# Editing a minibinder against restriction endonuclease subunit R

The target was restriction endonuclease subunit R from Flavobacteriales, possibly a single domain of the protein. Its site combined a loop near the N-terminus, the stretch from Pro95 to Leu104, and two loop-and-strand segments around Phe125 and Phe142.

Target sequence: MQLPELNFPVKYQFRLRKRENHPSIFCPLRKKWLVLTPEEWVRQHIIQYLIQNKNYSLTSMKAEHPVHINGLNQRIDLLVYSKSTPLILIECKKPSVPITQKTLDQAMRYNLIIKAKYIYLSNGFQHIIAEVNQTEQEGLIFHQELPSLSDFPA

Starting binder: NKNRITKKEFAILEKVFEEGRKIREENPDKEEARRKLRRLFEKAIKQGGFSDLALFQLRQLLEAFERQ

Structure prediction before any mutation:
């Protein structure tokens, strides 16, 4: 399987291995080797982007966070916290799948529970950043850039 | 307005993404693929009425497809 070059500002270094025709990638957040799928390729890029380009720490991140909606147990791909408060809710897709209104709507439904300030959706080529205004019941504010940790007061 | 992406704009981005991927898959000659990709994006931009954020998203997508 050949993985595409993704649209991120830096070409990150990854720990890769191939054993018995099963390519794997090391996840520093989950501290284990994972099967290298197209979606995991995107997720690992997002983790590096958050660390290297946006200055978030691994200790502020959580992968596969459970959420219960409409009687179903779902999992949020990544959450970023500032101190103890959810800051960024992240959903990733494999690179062959577009980011759509349906993608945003689902993330917004998760965010009714999580209440993060930002939603970040990415398939590695598209990066949709939406700010959820807590005082506005409507409308998302879209940004070109994901906020860095330094953009927030201490 | 400048900081919004409407449902219509999302639908156009989705269509451009799908068509761009098809162009990449159907045109192994990179020069031909680039020409078709640029024409696709020019047509989308000429429809007009896009917010600055939607135009930014289109430009980022074109750059990503051309890099492949």
């Amino acid at each position: 399987m050949q993985l595409p070059e993704l649209n991120f500002p830096v070409k990150y270094q990854f720990r890769l291995r191939k054993r018995e025709n099963h390519p794997s990638i090391f996840c520093p957040l989950r501290k284990k080797w994972l099967v290298l799928t197209p979606e995991e390729w995107v997720r690992q890029h997002i983790i590096q982007y958050l660390i290297q380009n946006k200055n978030y720490s691994l200790t502020s991140m959580k992968a596969e966070h459970p959420v219960h909606i409409n009687g179903l147990n779902q999992r949020i791909d990544l959450l970023v916290y500032s101190k103890s408060t959810p800051l960024i809710l992240i959903e990733c897709k494999k690179p062959s799948v577009p980011i759509t209104q349906k993608t945003l709507d689902q993330a917004m439904r998760y965010n009714l529970i999580i209440k993060a300030k930002y939603i970040y959706l990415s398939n590695g080529f598209q990066h949709i950043i939406a700010e959820v205004n807590q005082t506005e019941q409507e409308g998302l504010i879209f940004h070109q850039e994901l906020p860095s940790l330094s953009d927030f007061p201490a | 307005n400048k900081n919004r992406i409407t449902k219509k704009e999302f639908a156009i981005l989705e269509k451009v993404f799908e068509e761009g991927r098809k162009i990449r898959e159907e045109n192994p000659d990179k020069e031909e693929a680039r020409r078709k990709l640029r024409r696709l994006f020019e047509k989308a931009i000429k429809q007009g009425g896009f917010s600055d954020l939607a135009l930014f998203q289109l430009r980022q997508l074109l750059e990503a497809f051309e890099r492949q």

The 68-residue binder met this site through its opening loop, first helix, third helix and tail. All structures and binding effects came from evaluating computer-generated interfaces, and none was measured.

Each design was compared with the working design, the best one so far. Edited residues belong to the binder. Residues numbered above 68 belong to the target, and lower-numbered target residues are identified as such.

## Glutamine in place of Phe10, methionine in place of Arg67

In the computational screen, these edits were predicted to weaken binding greatly. Phe10, in the first helix, had packed against Thr100, Gln101, Leu104, Ile128 and Phe142. Glutamine kept only Thr100, and the opening loop lost hold of Phe142. Position 67 remained peripheral, so removing the ring from a largely hydrophobic patch was the likelier cause.

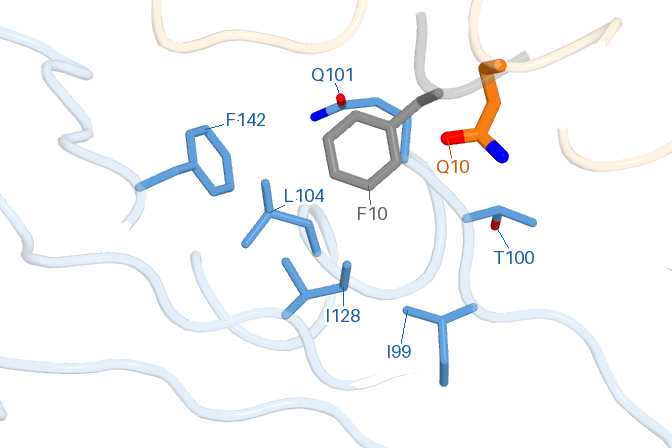
Gln10 in place of Phe10 near Leu104, Ile128 and Phe142, with the old side chain gray, the new one orange and target residues blue. Throughout, dashed lines are the polar contacts of just the one model drawn; a bond that most other predictions lack is treated as absent in the text.

## Glutamine in place of Arg67, alanine in place of Gln68

This variant's affinity was estimated to be close to that of the working design. Position 67 still only grazed the target. Alanine gave up the tail's hydrogen bond to the backbone of target Glu5 but stayed against Phe125, which binder Phe65 now also reached. The edits were not kept.

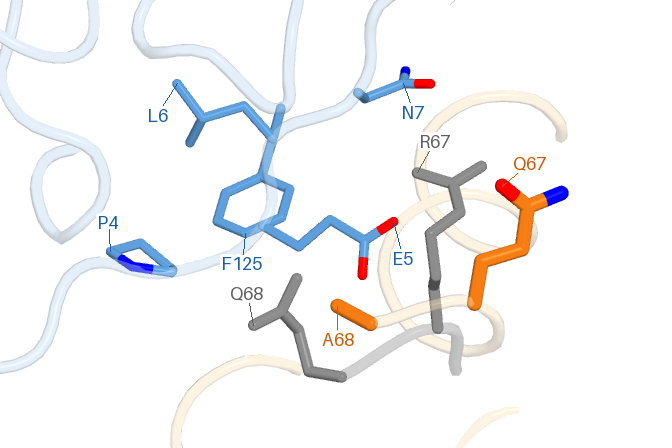
Gln67 and Ala68 near target Glu5, Asn7 and Phe125.

## Valine in place of Phe17, alanine in place of Arg67

With these edits in place, predicted binding fell sharply, and no reliable bound structure emerged. Phe17 had spread from the first helix across Ser96, Val97, Pro98, Phe125 and Gln126. Valine was probably too short to cover that surface, whereas Arg67 had little contact to lose.

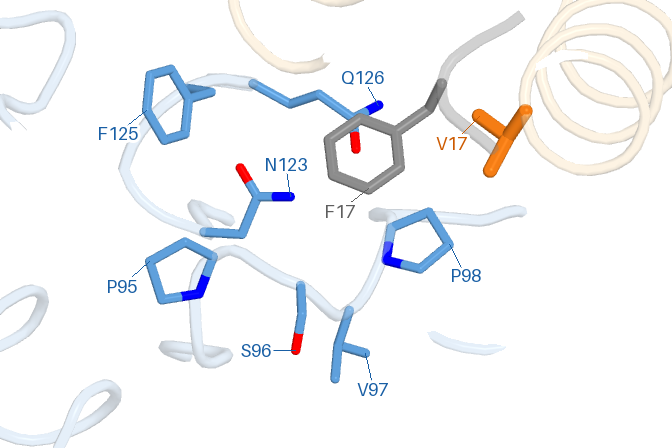
Val17 in place of Phe17 near Val97, Pro98 and Phe125.

## Lysine in place of Arg4, alanine in place of Ile5, tyrosines in place of Glu14 and Gln60

The screen predicted much weaker binding, with the binder's placement uncertain. Ile5 had rested on Phe142, and Glu14 on Pro98 and Thr100, while Arg4 and Gln60 were marginal. Lost packing or crowding by the new rings could have been responsible.

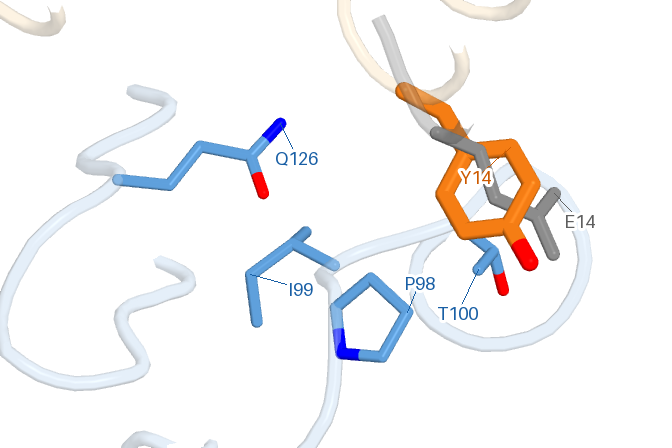
Tyr14 in place of Glu14 near Pro98 and Thr100.

## Leucine in place of Ile5, arginine in place of Lys7

Estimated affinity remained near that of the working design. Leucine preserved the hydrophobic contact with Phe142, and arginine, long and positive like lysine, still lay against Gln101. These conservative edits were not carried forward.

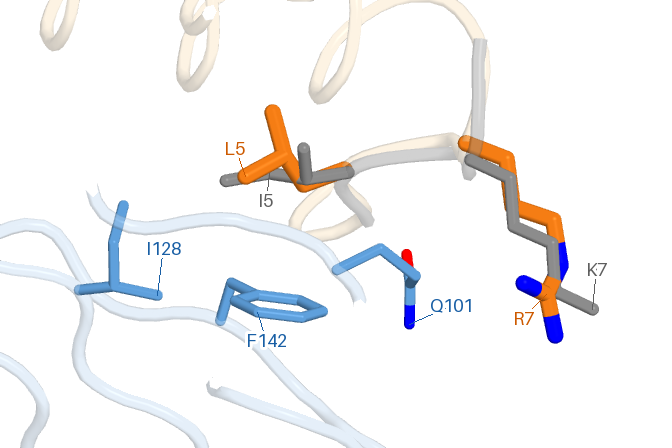
Leu5 and Arg7 near target Phe142 and Gln101.

## Leucine in place of Arg67, asparagine in place of Gln68

With this pair in place, predicted binding rose, and the variant became the working design. Leucine packed against target Glu5 and Asn7, which arginine had only brushed. Asparagine kept the hydrogen bond to the Glu5 backbone and traded Phe125 for target Pro4 and Glu5, while binder Phe65 settled onto Phe125. Together, the shorter side chains seemed to fit the target's N-terminal loop more closely.

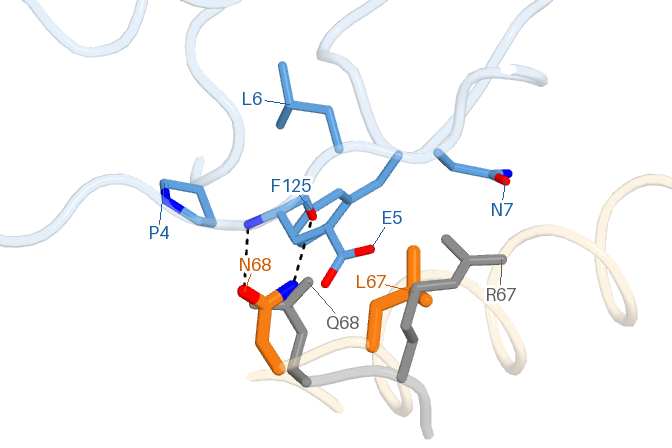
Leu67 and Asn68 near target Pro4, Glu5 and Asn7.

## Asparagine in place of Ile5, tyrosine in place of Gln60

Computationally, these edits weakened binding greatly and left no dependable complex. Asparagine was a polar substitute for the isoleucine on Phe142. Tyrosine added bulk where Gln60, in the third helix, had lightly touched target Asn7 and Phe125. Either edit could have contributed.

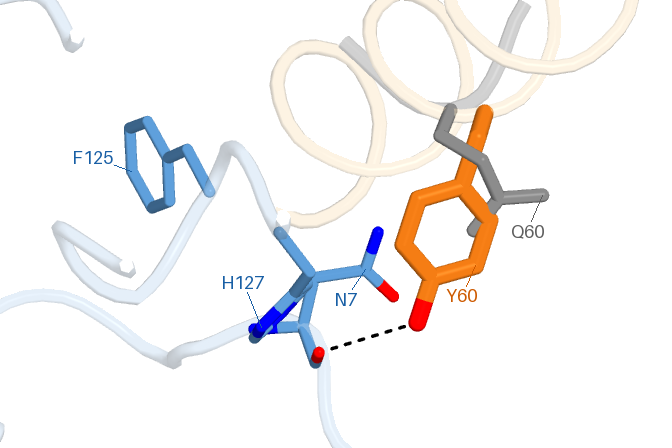
Tyr60 in place of Gln60 near target Asn7, Phe125 and His127.

## Alanine in place of Asn3, isoleucine in place of Leu61, methionine in place of Ala64, glutamine in place of Asn68

Affinity was estimated to be far below that of the working design. Ala3 kept the backbone hydrogen bond to Phe142 but lost Ile141, and Ile61 still met Gln126. Met64 added target Leu6 to its contacts, and Gln68 returned to Phe125, but Phe65 and Leu67 lost their packing. The longer side chains may have displaced the end of the helix.

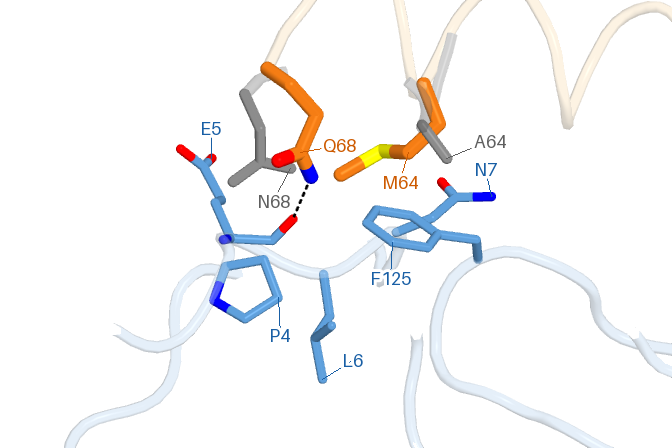
Met64 and Gln68 near target Glu5, Leu6, Asn7 and Phe125.

## Leucine in place of Lys7, tyrosine in place of Phe56, serine in place of Ala64, leucine in place of Phe65

With these edits, predicted binding dropped steeply, and the binder could not be placed reliably. Lys7 had contacted Gln101, Phe56 had contacted Gln144, and both Ala64 and Phe65 had rested on Phe125. A poorer nonpolar fit there was one possible explanation.

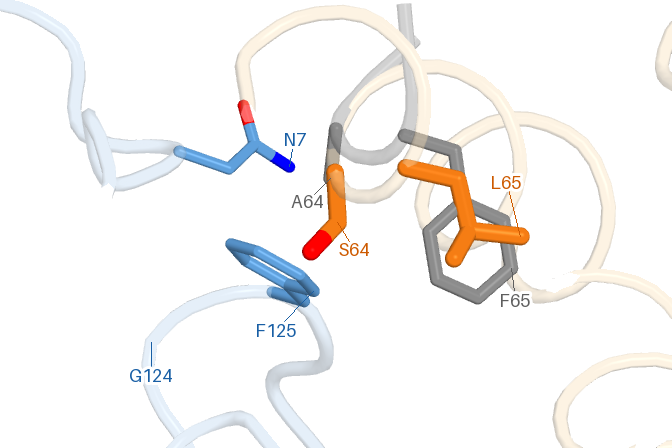
Ser64 and Leu65, laid onto the earlier design's pose, near target Asn7 and Phe125.

## Aspartate in place of Asn3, tryptophan in place of Arg21, methionine in place of Leu53, tyrosine in place of Phe56

The screen predicted stronger binding, and this became the working design. Arg21 had packed only on Ser96, but tryptophan's broad ring also covered Pro95 and Phe125. In the third helix, flexible methionine extended the contact from Phe142 to His143 and Gln144. Asp3 and Tyr56 kept their predecessors' partners, and binder Gln60 gained a backbone hydrogen bond to target Asn7. Wider packing plausibly helped, although no edit was tested alone.

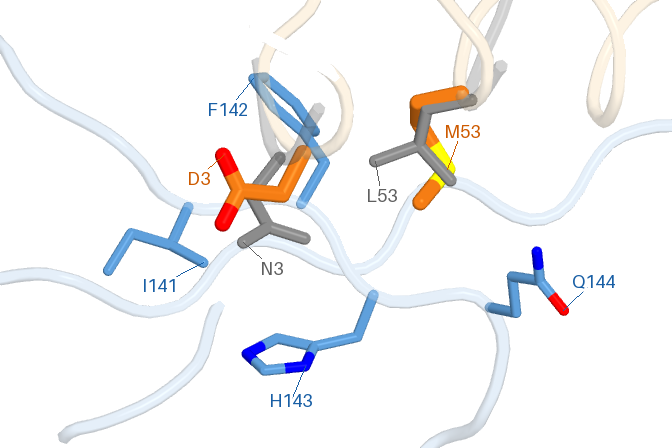
Asp3 and Met53 near Ile141, Phe142, His143 and Gln144.

## Lysine in place of Arg4, glutamate in place of Lys7, aspartate in place of Phe17, arginine in place of Gln57

Estimated affinity was much lower, with no trustworthy bound arrangement. Arg4 had formed a salt bridge with Glu136, and Gln57 a hydrogen bond to the His127 backbone. The edits altered both, reversed the charge beside Gln101, and put a charge where Phe17 had covered Val97 and Pro98. That last change seemed especially unsuitable.

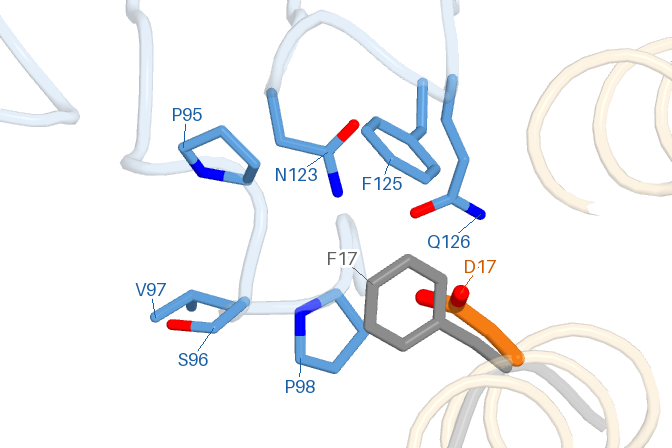
Asp17, laid onto the earlier design's pose, near Val97, Pro98 and Phe125.

## Proline in place of Glu18, valine in place of Ala64

With both in place, modelled binding fell markedly. The edited positions kept their contacts, with position 18 grazing Pro98 and position 64 against target Asn7 and Phe125. Elsewhere, Lys7 left Gln101, Glu14 left Pro98, and Gln60 lost its backbone hydrogen bond. Proline and branched valine both suit helices poorly and may have shifted the binder.

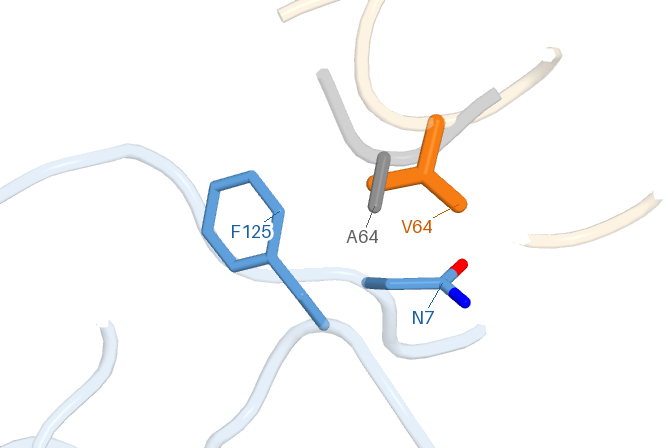
Val64 in place of Ala64 near target Asn7 and Phe125.

## Methionine in place of Phe17, phenylalanine in place of Tyr56, glycine in place of Phe65, glutamine in place of Asn68

These edits were predicted to weaken binding severely. Met17 touched Pro98 and Phe125 but abandoned Ser96, Val97 and Gln126. Gly65 lost Phe125, and Gln68 only skimmed target Glu5, while Phe56 stayed on Gln144. Losing both phenylalanines probably thinned the packing.

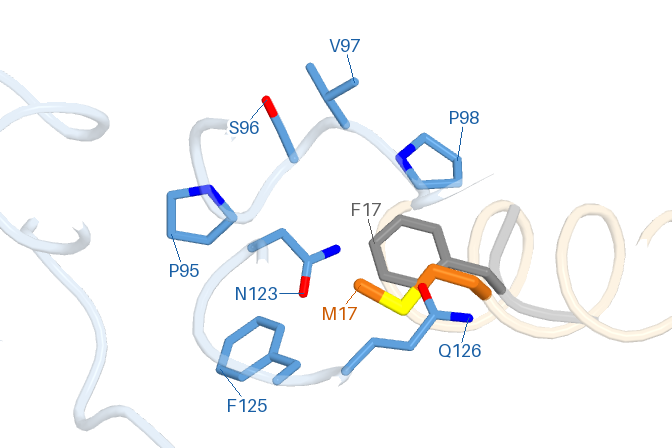
Met17 in place of Phe17 near Ser96, Pro98 and Phe125.

## Leucine in place of Asp3, valine in place of Phe65

The variant's estimated affinity was lower than the working design's. Leu3 retained the backbone hydrogen bond to Phe142, which needs no particular side chain, but lost Ile141. Val65 made no lasting contact and was apparently too short to reach Phe125.

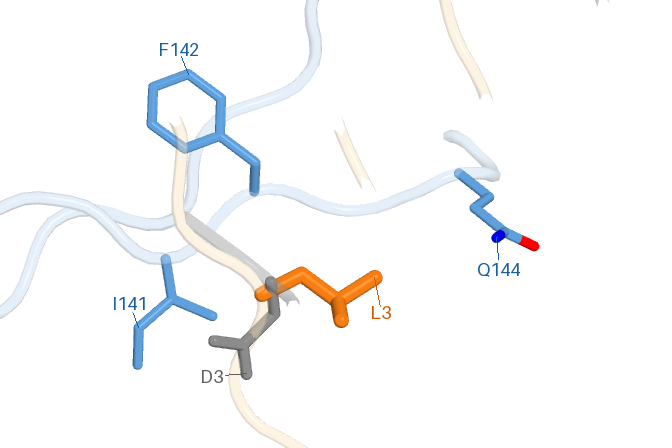
Leu3 in place of Asp3 near Ile141 and Phe142.

## Proline in place of Glu14, arginine in place of Glu18, glutamate in place of Tyr56, leucine in place of Gln57

With these edits in place, predicted binding fell. Pro14 still met Pro98 and Thr100, Arg18 packed on Pro98, and Glu56 stayed beside Gln144. Leu57 kept Ile128 but lacked the amide to hydrogen-bond with the His127 backbone. That loss, or proline straining the first helix, could explain the decline.

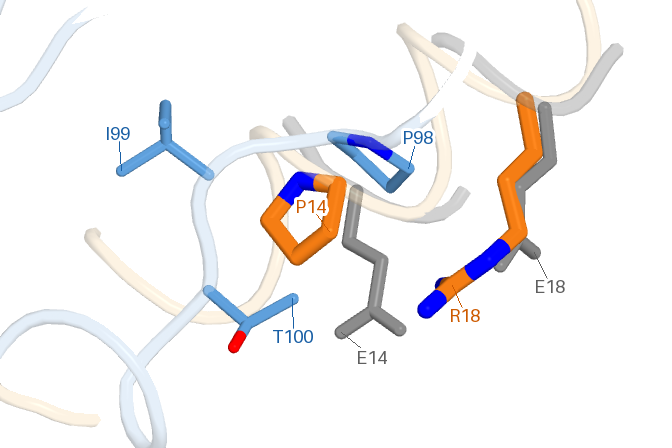
Pro14 and Arg18 near Pro98 and Thr100.

## Glutamate in place of Phe10, leucine in place of Glu14, serine in place of Gln57, leucine in place of Phe65

The screen predicted a large loss of binding and yielded no convincing complex. The edits shortened the side chains facing His127 and Phe125 and changed the one on Pro98. Glutamate also brought a charge to the patch around Leu104, Ile128 and Phe142, where burial would probably be costly.

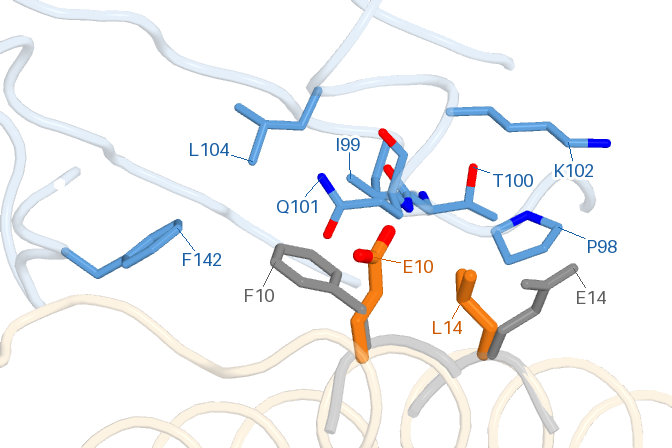
Glu10 and Leu14, laid onto the earlier design's pose, near Pro98, Leu104 and Phe142.

## Glutamine in place of Ile5, glycine in place of Leu61

Affinity was estimated to be far lower. Gln5 no longer held Phe142, and binder Phe10 lost that contact too, suggesting that the isoleucine supported a shared hydrophobic cluster. Leu61 had only skirted Phe125 and Gln126, but glycine may also have loosened the third helix.

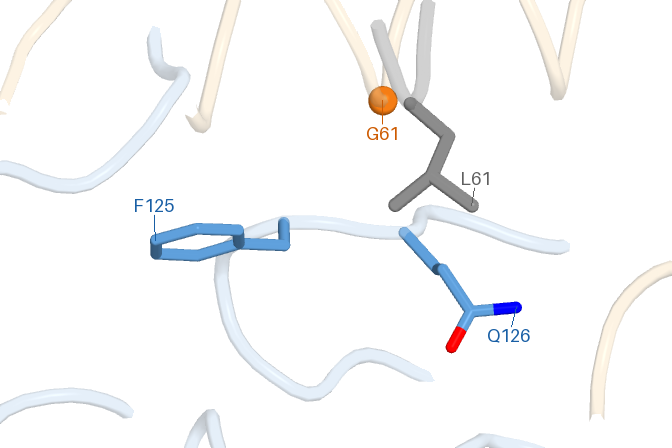
Gly61 in place of Leu61 near Phe125 and Gln126.

## Tryptophan in place of Tyr56, serine in place of Gln60, glycine in place of Ala64, lysine in place of Leu67

With these edits, predicted binding stayed about level, and they were not kept. Trp56 added a hydrogen bond to Gln144, and Ser60 preserved the bonding to target Asn7. Gly64 loosened its contact with Asn7 and Phe125, while Lys67 gave up packing on Asn7 but hydrogen-bonded to the backbone of target Leu6 and Phe8. Gains and losses may have cancelled.

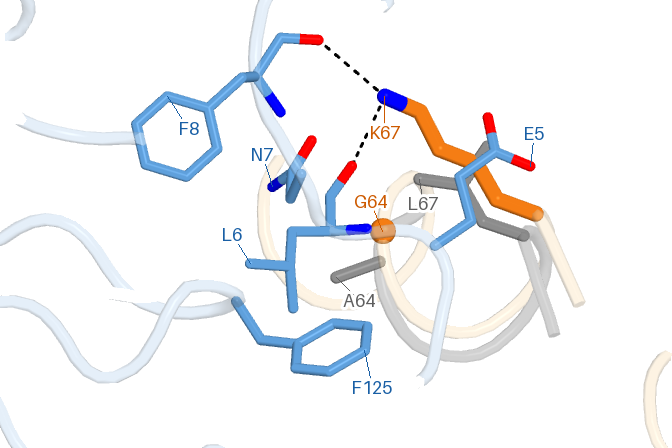
Gly64 and Lys67 near target Leu6, Asn7, Phe8 and Phe125.

## What the predictions favor

The best design carried Asp3, Trp21, Met53, Tyr56, Leu67 and Asn68. It had a confidently modelled interface and was predicted to bind better than the starting binder.

Final binder: NKDRITKKEFAILEKVFEEGWKIREENPDKEEARRKLRRLFEKAIKQGGFSDMALYQLRQLLEAFELN

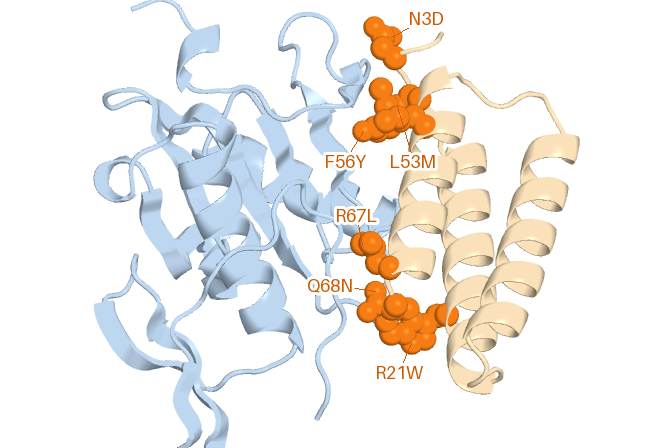
The final complex, with the target pale blue, the binder pale orange and side chains that differ from the start as orange spheres.

Because edits came in groups, the preferences at individual positions were inferred. The predictions favored a hydrophobic core to the interface: Phe10 against Leu104, Ile128 and Phe142, Phe17 across Ser96 to Pro98, Phe65 on Phe125, and isoleucine or leucine at position 5 on Phe142. Trp21 and Met53 widened that coverage.

Around the core, they favored a backbone hydrogen bond from position 3 to Phe142, a long positive side chain at 7, and Gln57 bonding to the His127 backbone. The target's N-terminal loop suited glutamine or serine at 60, a very small residue at 64, and Leu67 paired with Asn68. Position 56 accepted several aromatic residues.

The predictions argued against replacing the three interface phenylalanines at 10, 17 and 65 with smaller or polar residues, and against polar residues at 5, tyrosine at 60, added bulk at 64 and proline in the first helix.